How a three-helix minibinder meets the Leu-Val face of a BON domain

The most distinctive residue of this site is a leucine that sits on a target helix, an oily side chain with charged and polar neighbors on almost every side. The target is a BON domain-containing protein from the Terrabacteria group, and the binder is a minibinder of 72 residues.

Target sequence: MRKLRLLELSSSPLAREVELLRRLQAATASGTERLRLTIAGRDLFLDGFVDSLDQKFQVEKACRELAPESYLVNRLRVATAEERQVS

Starting binder sequence: SLLSEAQVLSILREKVSRIFAARSPKEKRAAARDFLRAFRAIVAKQPEYRKMYRETTAVFGQLPELREVIAE

Backbone model:
Amino acid sequence: MRKLRLLELSSSPLAREVELLRRLQAATASGTERLRLTIAGRDLFLDGFVDSLDQKFQVEKACRELAPESYLVNRLRVATAEERQVS
Amino acid sequence: SLLSEAQVLSILREKVSRIFAARSPKEKRAAARDFLRAFRAIVAKQPEYRKMYRETTAVFGQLPELREVIAE
């Protein structure tokens, strides 16, 4: 048995979502505050805001590395100045 | 009444979103306490979710700012 991914050993979608959020927060210095992950079967939905197109790309890349068997649906938006001011 | 897994996940996902959206460590800890309170209440009534609770809190325990909240 080759190295198993931690997310596959958990089996719980919620634990996998939290682990992904934790790793994304660690891998992307900032901009994950408004990020939402949802795992439904093989689908992984990314929703929320990032600060730049580069950050959107970096979050997507991180998700593909952490959950390579998921069908990623990237719905992240690059926040406008007004959206960054929203509480 | 008893909650389905879909209902449990819906409730808990919203609370997880609030933890990661929190703007300060104080706000993040408050959101985490609310999450844990809700999850513990679910597990108390429906023990079948205890494994999900242990797995999820183990992940939260790896976040330094939430470690103390988990230990409460």
């Amino acid at each position: 048995m080759r190295k198993l991914r931690l997310l596959e050993l958990s089996s719980s979608p919620l634990a996998r979502e939290v682990e992904l959020l934790r790793r994304l927060q660690a891998a992307t210095a900032s901009g994950t505050e408004r990020l939402r992950l949802t795992i439904a079967g093989r689908d992984l939905f990314l929703d929320g805001f990032v600060d730049s197109l580069d950050q959107k790309f970096q979050v997507e890349k991180a998700c593909r590395e952490l959950a390579p068997e998921s069908y990623l649906v990237n719905r992240l938006r690059v926040a406008t100045a007004e959206e960054r001011q929203v509480s | 009444s008893l909650l389905s897994e879909a209902q449990v996940l819906s409730i808990l996902r919203e609370k997880v979103s609030r933890i990661f959206a929190a703007r300060s460590p104080k706000e993040k800890r408050a959101a985490a306490r609310d999450f844990l309170r809700a999850f513990r209440a679910i597990v108390a009534k429906q023990p079948e979710y205890r494994k999900m609770y242990r797995e999820t809190t183990a992940v939260f325990g790896q976040l330094p700012e939430l470690r103390e909240v988990i230990a409460e």

That leucine is Leu14 of the target. Val18 and Leu21 extend its greasy surface along the same helix, while Glu17, Glu19, Arg22 and Gln25 supply charge and polarity. Arg36 and Ile39 lie on neighboring strands, and Ser10, Ser11 and Ser12 form a loop just before the helix. In the starting design, helix 1 of the binder set Leu12 against Leu14, Val16 and Phe20 against Val18, and Arg13 and Glu14 in salt bridges with the target's Glu17 and Arg36. Helix 2 added Phe39 against Leu14. Helix 3 brought Met52 and Thr56 to Leu14, Val59 and Phe60 to Val18, and Gln62 to Arg22. Everything said here about structure and binding was computed, not measured. Each variant was compared with the parent, meaning the best design so far.

The first variant was V16E, in the middle of binder helix 1, and the calculation disfavored it strongly. In the parent, Val16 lay against the target's Val18. With glutamate there, the model could not place the binder with confidence, so no new contacts can be read. The likely reason is that a charged side chain is poorly suited to an apolar neighbor such as Val18. The parent stayed as it was.

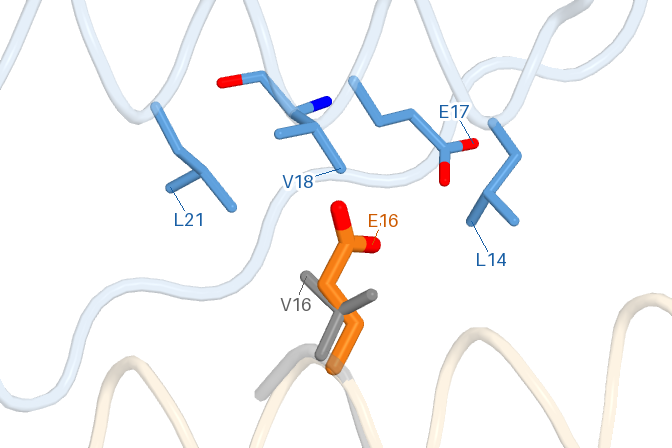
Close-up of V16E laid onto the parent's pose, with the old side chain gray, the new one orange and target residues Leu14, Glu17, Val18 and Leu21 blue. Each close-up shows one of several predicted models, with close polar atoms joined by dashes; a bond that most other predictions lack is treated as absent in the text.

The next variant, P25V, changed a residue near the start of binder helix 2, and its predicted affinity was higher. Neither proline nor valine made a lasting contact with the target. Elsewhere, the binder's Phe20 gained contact with the target's Arg22, and Glu55 with Ser11. Any benefit of the valine must therefore be indirect, and the contacts do not show how it arises. P25V was carried forward into the new parent.

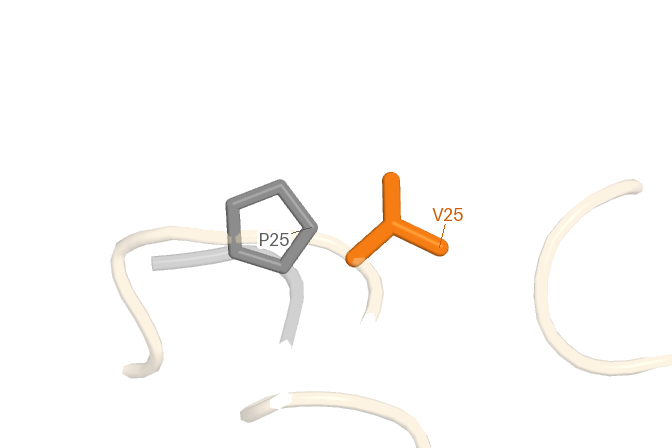
Close-up of P25V, where no target residue is close enough to be drawn.

F60W, on binder helix 3, ranked far lower than the parent. Phe60 had rested against the target's Val18, and the tryptophan still did. The binder as a whole shifted, however, and Phe20 lost its contacts with Val18 and Arg22, while Glu55 lost Ser11. Both side chains are aromatic, so the larger size of tryptophan may be what disturbed the fit. The parent kept Phe60.

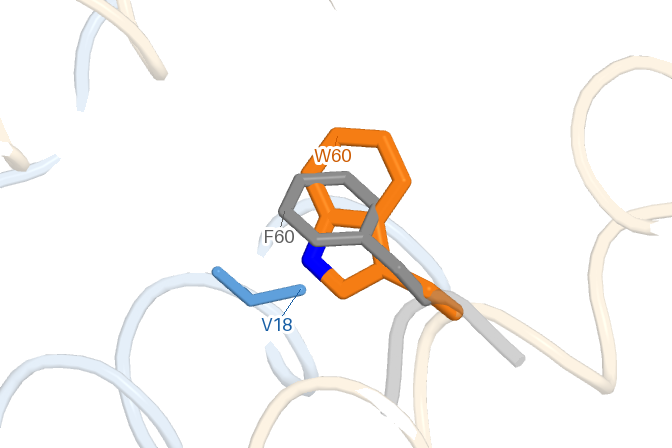
Close-up of F60W with target residue Val18.

Four mutations then came together, S17A + A32L + V59A + L63E, and the model rated the combination more likely to bind. On helix 1, Ser17 had hydrogen-bonded to the target's Arg36 and lain against it; Ala17 kept only the second contact. Residue 32, on helix 2, touched nothing on the target before or after. On helix 3, Val59 had covered Val18 and Glu19, and the smaller Ala59 kept Val18 alone. In the loop that follows, residue 63 stayed against Arg22 as leucine became glutamate, which places a negative charge beside a positive one. The binder's Lys51 also gained a hydrogen bond to Ser11, while Glu55 lost its contact there. The pairing of opposite charges at Arg22 may have helped, but the four mutations were not separated and none can be given the credit. All four joined the parent.

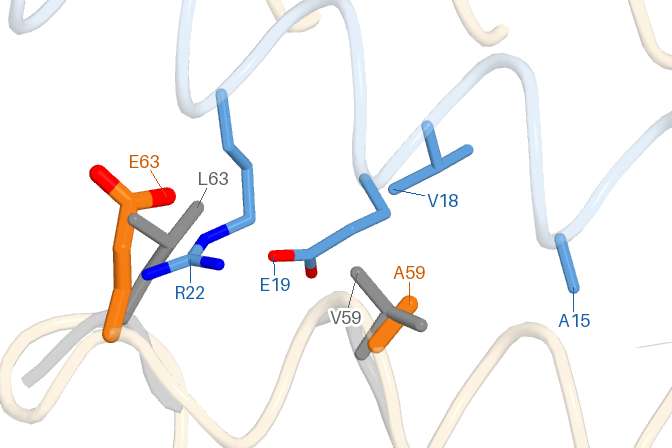
Close-up of V59A and L63E with target residues Ala15, Val18, Glu19 and Arg22.

R13E, on binder helix 1, had a large negative predicted effect. The parent's Arg13 formed a salt bridge with the target's Glu17. The glutamate variant had no confident placement, so its contacts are unknown. Putting a negative charge where the partner is also negative would be expected to replace attraction with repulsion. Arg13 was retained.

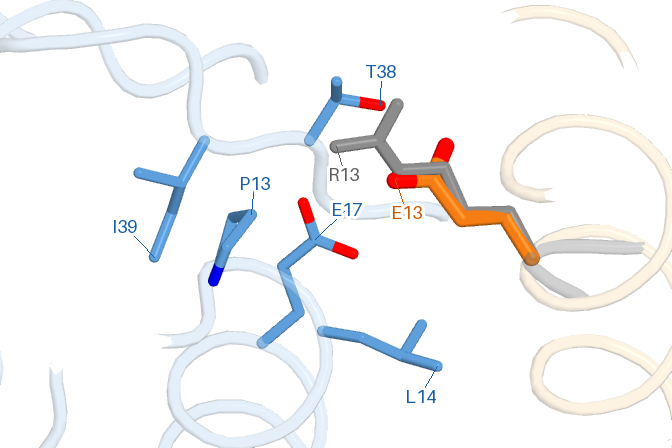
Close-up of R13E laid onto the parent's pose, with target residues Pro13, Leu14, Glu17, Thr38 and Ile39.

The combination R13I + K28M + Q62E + E63Y was also predicted to bind far less well. In the parent, Arg13 held its salt bridge with Glu17, Lys28 grazed the target's Gln25, Gln62 hydrogen-bonded to Glu19 and Arg22, and Glu63 lay against Arg22. The model gave no reliable arrangement for the variant. Isoleucine carries no charge and cannot pair with Glu17, which may account for part of the loss, although the other three mutations could have contributed. None was kept.

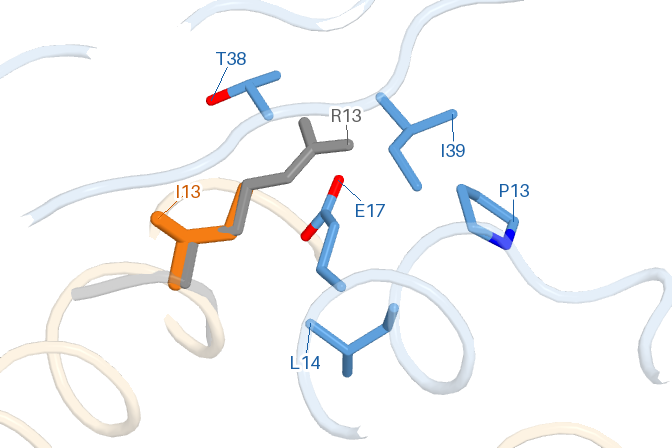
Close-up of R13I laid onto the parent's pose, with target residues Pro13, Leu14, Glu17, Thr38 and Ile39.

F35L, on binder helix 2, left the predicted affinity essentially unchanged. Phe35 had touched the target's Leu14, and the leucine made no lasting contact. Thr56 of the binder lost its contact with Leu14 as well. Since leucine is smaller but still apolar, the position may need only a greasy side chain, and the direct contact seems to have counted for little. With no gain, the parent kept Phe35.

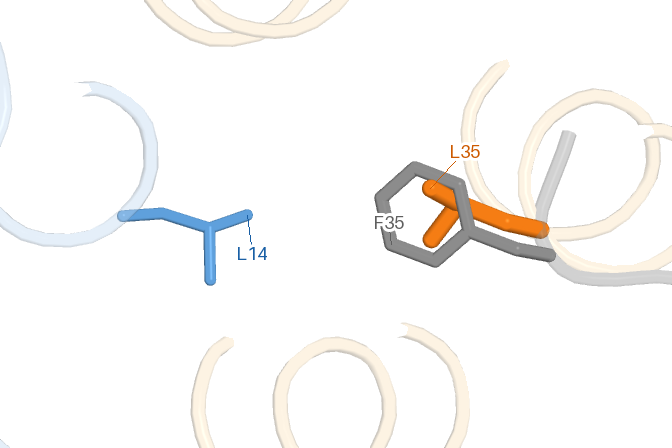
Close-up of F35L with target residue Leu14.

L12I + A21R + Q62H + E63K ranked lower than the parent. Residue 12 stayed against the target's Leu14 as isoleucine. At position 21, alanine had only brushed the target's Glu33, and the new arginine came near Arg36, which has the same charge. His62 lay against Arg22 but lacked the hydrogen bonds that Gln62 had made to Glu19 and Arg22. Lys63 lost the contact that Glu63 had made with Arg22. Leu9 gained contact with Leu14, while the backbone of Phe20 lost a hydrogen bond to Gln25. Added positive charge close to target arginines is a plausible cause, but the share of each mutation is unknown. The parent was unchanged.

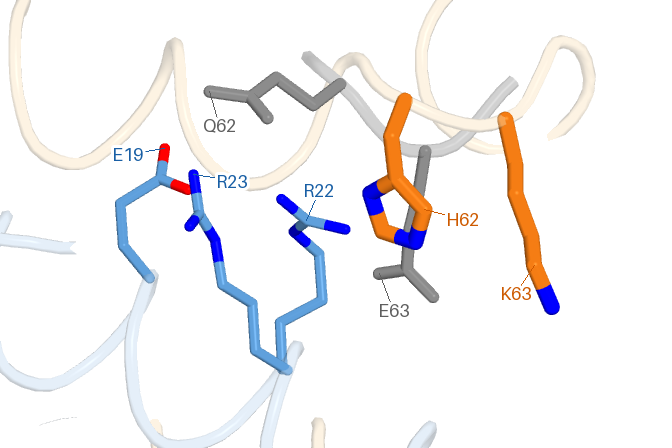
Close-up of Q62H and E63K with target residues Glu19, Arg22 and Arg23.

E55A, on binder helix 3, was scarcely distinguishable from the parent by the calculation. Glu55 had hydrogen-bonded to the target's Ser10 and to the backbone of Ser12. The alanine only skimmed Ser10 and Ala15, and Lys51 lost its hydrogen bond to Ser11. These polar contacts at the loop therefore seem to have added little net predicted affinity, perhaps because a charged side chain also gives up water to make them. Glu55 remained in the parent.

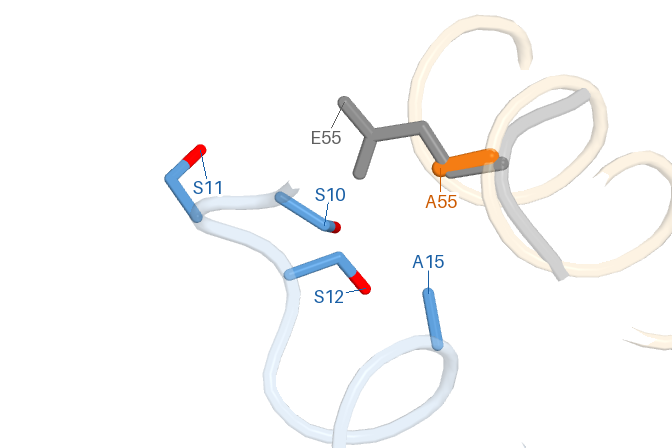
Close-up of E55A with target residues Ser10, Ser11, Ser12 and Ala15.

With R13Y + A17S + A21K + E55S, predicted affinity was much lower. The parent's Arg13 paired with Glu17, Ala17 rested against Arg36, Ala21 came just within reach of Glu33, and Glu55 hydrogen-bonded at the serine loop. No trustworthy placement came out for the variant. Tyrosine is polar but uncharged, so it could not restore the salt bridge to Glu17; that may matter most, though the four mutations cannot be told apart. The parent carried on without them.

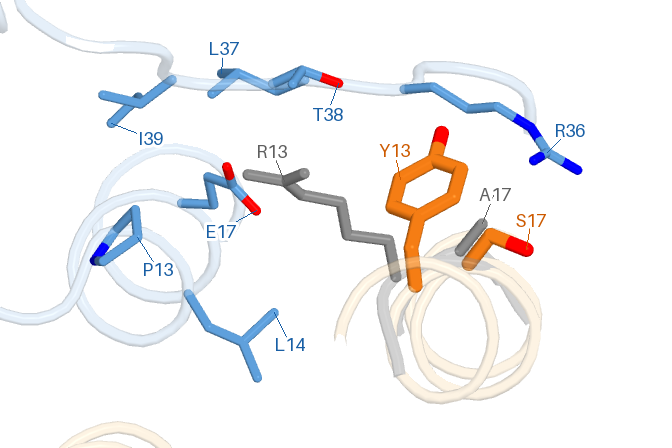
Close-up of R13Y and A17S laid onto the parent's pose, with target residues Pro13, Leu14, Glu17, Arg36, Leu37, Thr38 and Ile39.

R13M + F35A + T56S + A59K was strongly disfavored by the model. In the parent, Arg13 bridged to Glu17, Phe35 touched Leu14, Thr56 lay against Leu14 and Ala15, and Ala59 sat on Val18. Again the variant could not be placed with confidence. Methionine is long but uncharged and would leave Glu17 without its partner, while a lysine at position 59 would bring charge to the apolar Val18. Either could have contributed, and the set does not say which. The parent stood.

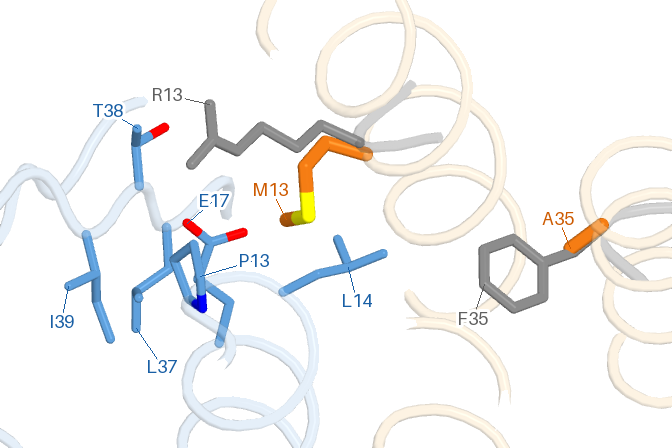
Close-up of R13M and F35A laid onto the parent's pose, with target residues Pro13, Leu14, Glu17, Leu37, Thr38 and Ile39.

E14D, on binder helix 1, had no appreciable predicted effect. Glu14 formed a salt bridge with the target's Arg36, and the shorter aspartate formed one too. The two side chains carry the same charge, which fits the even result. The parent kept its glutamate.

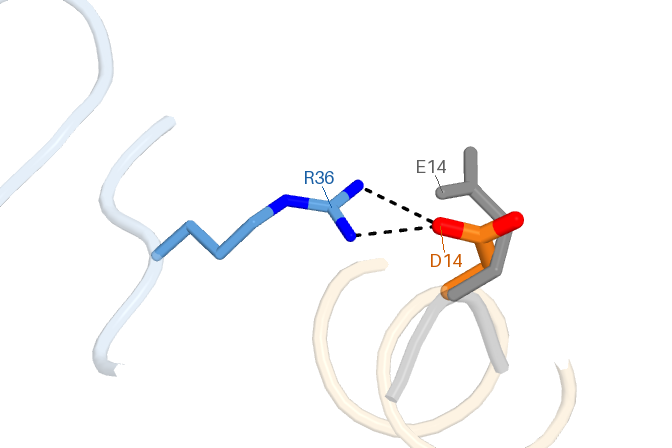
Close-up of E14D with target residue Arg36.

R13K, a swap of one positive side chain for another, was predicted to be far less likely to bind. Lys13 kept the salt bridge with the target's Glu17 and lay against it as well. The one listed loss was elsewhere, where Ala17 no longer touched Arg36. Positive charge alone was evidently not enough for the model. Arginine has a larger, flatter charged group than lysine, which may matter here, but the contacts do not explain so large a drop. Arg13 stayed.

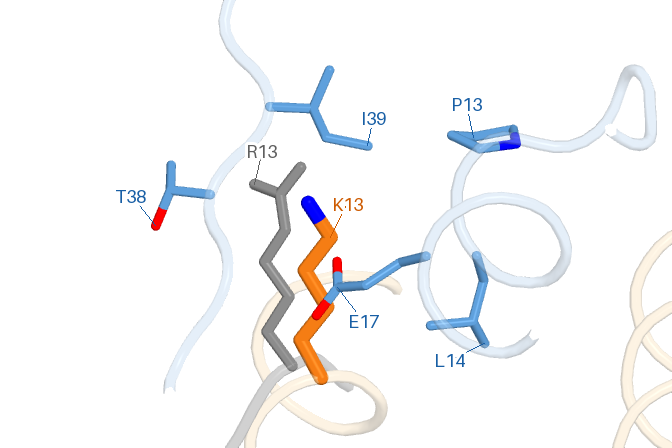
Close-up of R13K with target residues Pro13, Leu14, Glu17, Thr38 and Ile39.

E14L + R23W + K28R + F39A came out lower in predicted affinity. Leu14 of the binder lost the salt bridge to Arg36 and made no lasting contact. Trp23 lay against the target's Arg34 and Ser87, where Arg23 had only grazed Ser87. Arg28 lost the faint contact with Gln25, and Ala39 no longer reached the target's Leu14. Val16 gained contact with that leucine, while the backbone of Phe20 lost its hydrogen bond to Gln25. The new tryptophan contacts did not make up for the rest; losing a charge pair and an aromatic side chain may be why, though the mutations were not tested apart. The parent was kept.

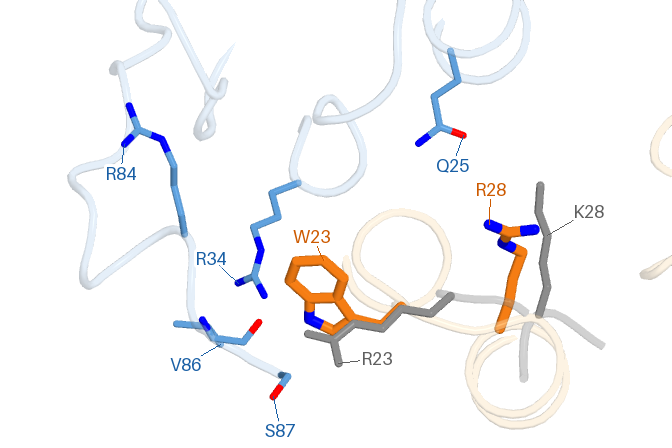
Close-up of R23W and K28R with target residues Gln25, Arg34, Arg84, Val86 and Ser87.

S10D, on binder helix 1, was level with the parent in the prediction. Neither serine nor aspartate made a lasting contact with the target, which is consistent with a position that has little direct say in binding. The parent retained Ser10.

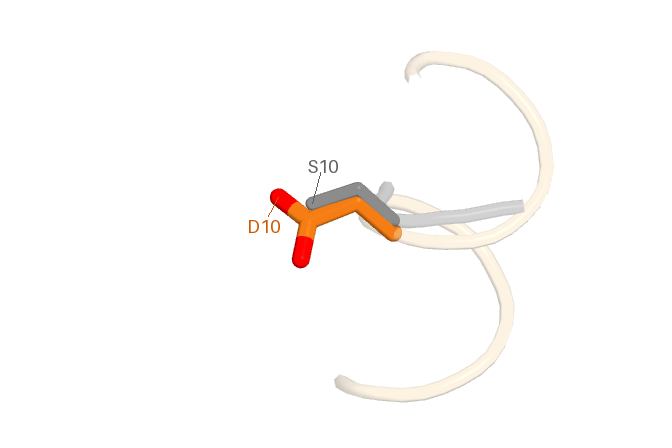
Close-up of S10D, where no target residue is close enough to be drawn.

A17W + A21K + M52Q + T56L was disfavored by the calculation. Trp17 stayed against the target's Arg36, and Lys21 touched Glu33 as lightly as alanine had. Gln52 kept Ser12 but lost Leu14, which Met52 had also covered. Leu56 held Leu14 and Ala15 and added Val18. Val16 gained Leu14, but Phe39 lost it, Lys51 lost its hydrogen bond to Ser11, and the backbone of Phe20 lost its hydrogen bond to Gln25. Glutamine is more polar than methionine and so less suited to Leu14, one possible reason among several. The parent was not replaced.

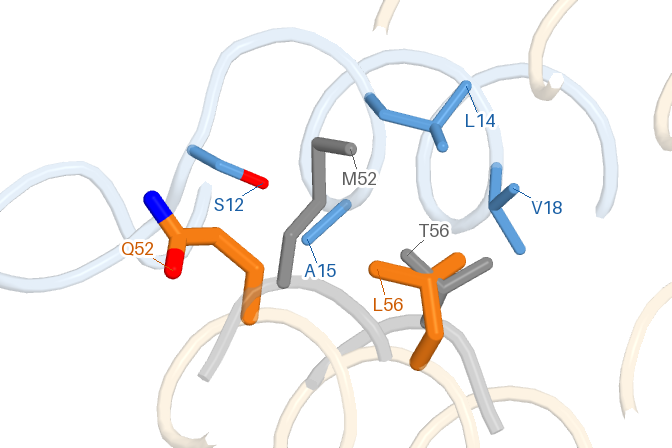
Close-up of T56L and M52Q with target residues Ser12, Leu14, Ala15 and Val18.

The best design overall was therefore the starting binder with P25V, S17A, A32L, V59A and L63E. Its predicted affinity was far higher than that of the start, and its modelled interface was confident.

Final binder sequence: SLLSEAQVLSILREKVARIFAARSVKEKRAALRDFLRAFRAIVAKQPEYRKMYRETTAAFGQEPELREVIAE

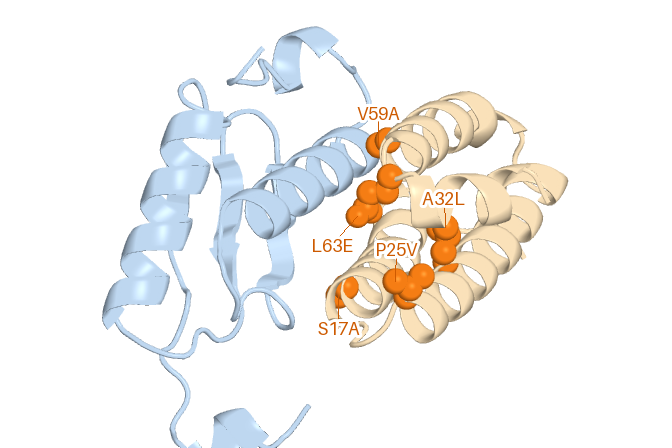
The whole final complex, with the target pale blue, the binder pale orange and the side chains that differ from the start shown as orange spheres.

What the predictions favor on this target is an apolar core framed by well-matched charges. Leu14 and Val18 of the target want greasy partners. In the final design Leu12, Phe35, Phe39, Met52 and Thr56 met Leu14, while Val16, Phe20, Ala59 and Phe60 met Val18. Position 16 should stay apolar, since glutamate there was costly, and position 60 favored phenylalanine over the bulkier tryptophan. Position 35 tolerated leucine. Losing Phe39 or Met52 coincided with lower predicted affinity, but only in combinations, so their own weight is uncertain.

Position 13 gave the most consistent lesson. Arginine, facing Glu17, was preferred to every replacement tried. Glutamate and lysine failed on their own in the model, and isoleucine, tyrosine and methionine failed in company. At position 14, facing Arg36, either acidic side chain served equally well. A negative residue at position 63 suits Arg22 and was part of a favorable set, while lysine there belonged to an unfavorable one; neither effect was isolated. The hydrogen bonds of Glu55 to the serine loop appeared dispensable.

The things to avoid are charge against Val18, acidic residues facing Glu17, and, more tentatively, extra positive charge near Arg22 and Arg36. Positions away from the target can still matter, as P25V suggested, even when the contacts do not show why.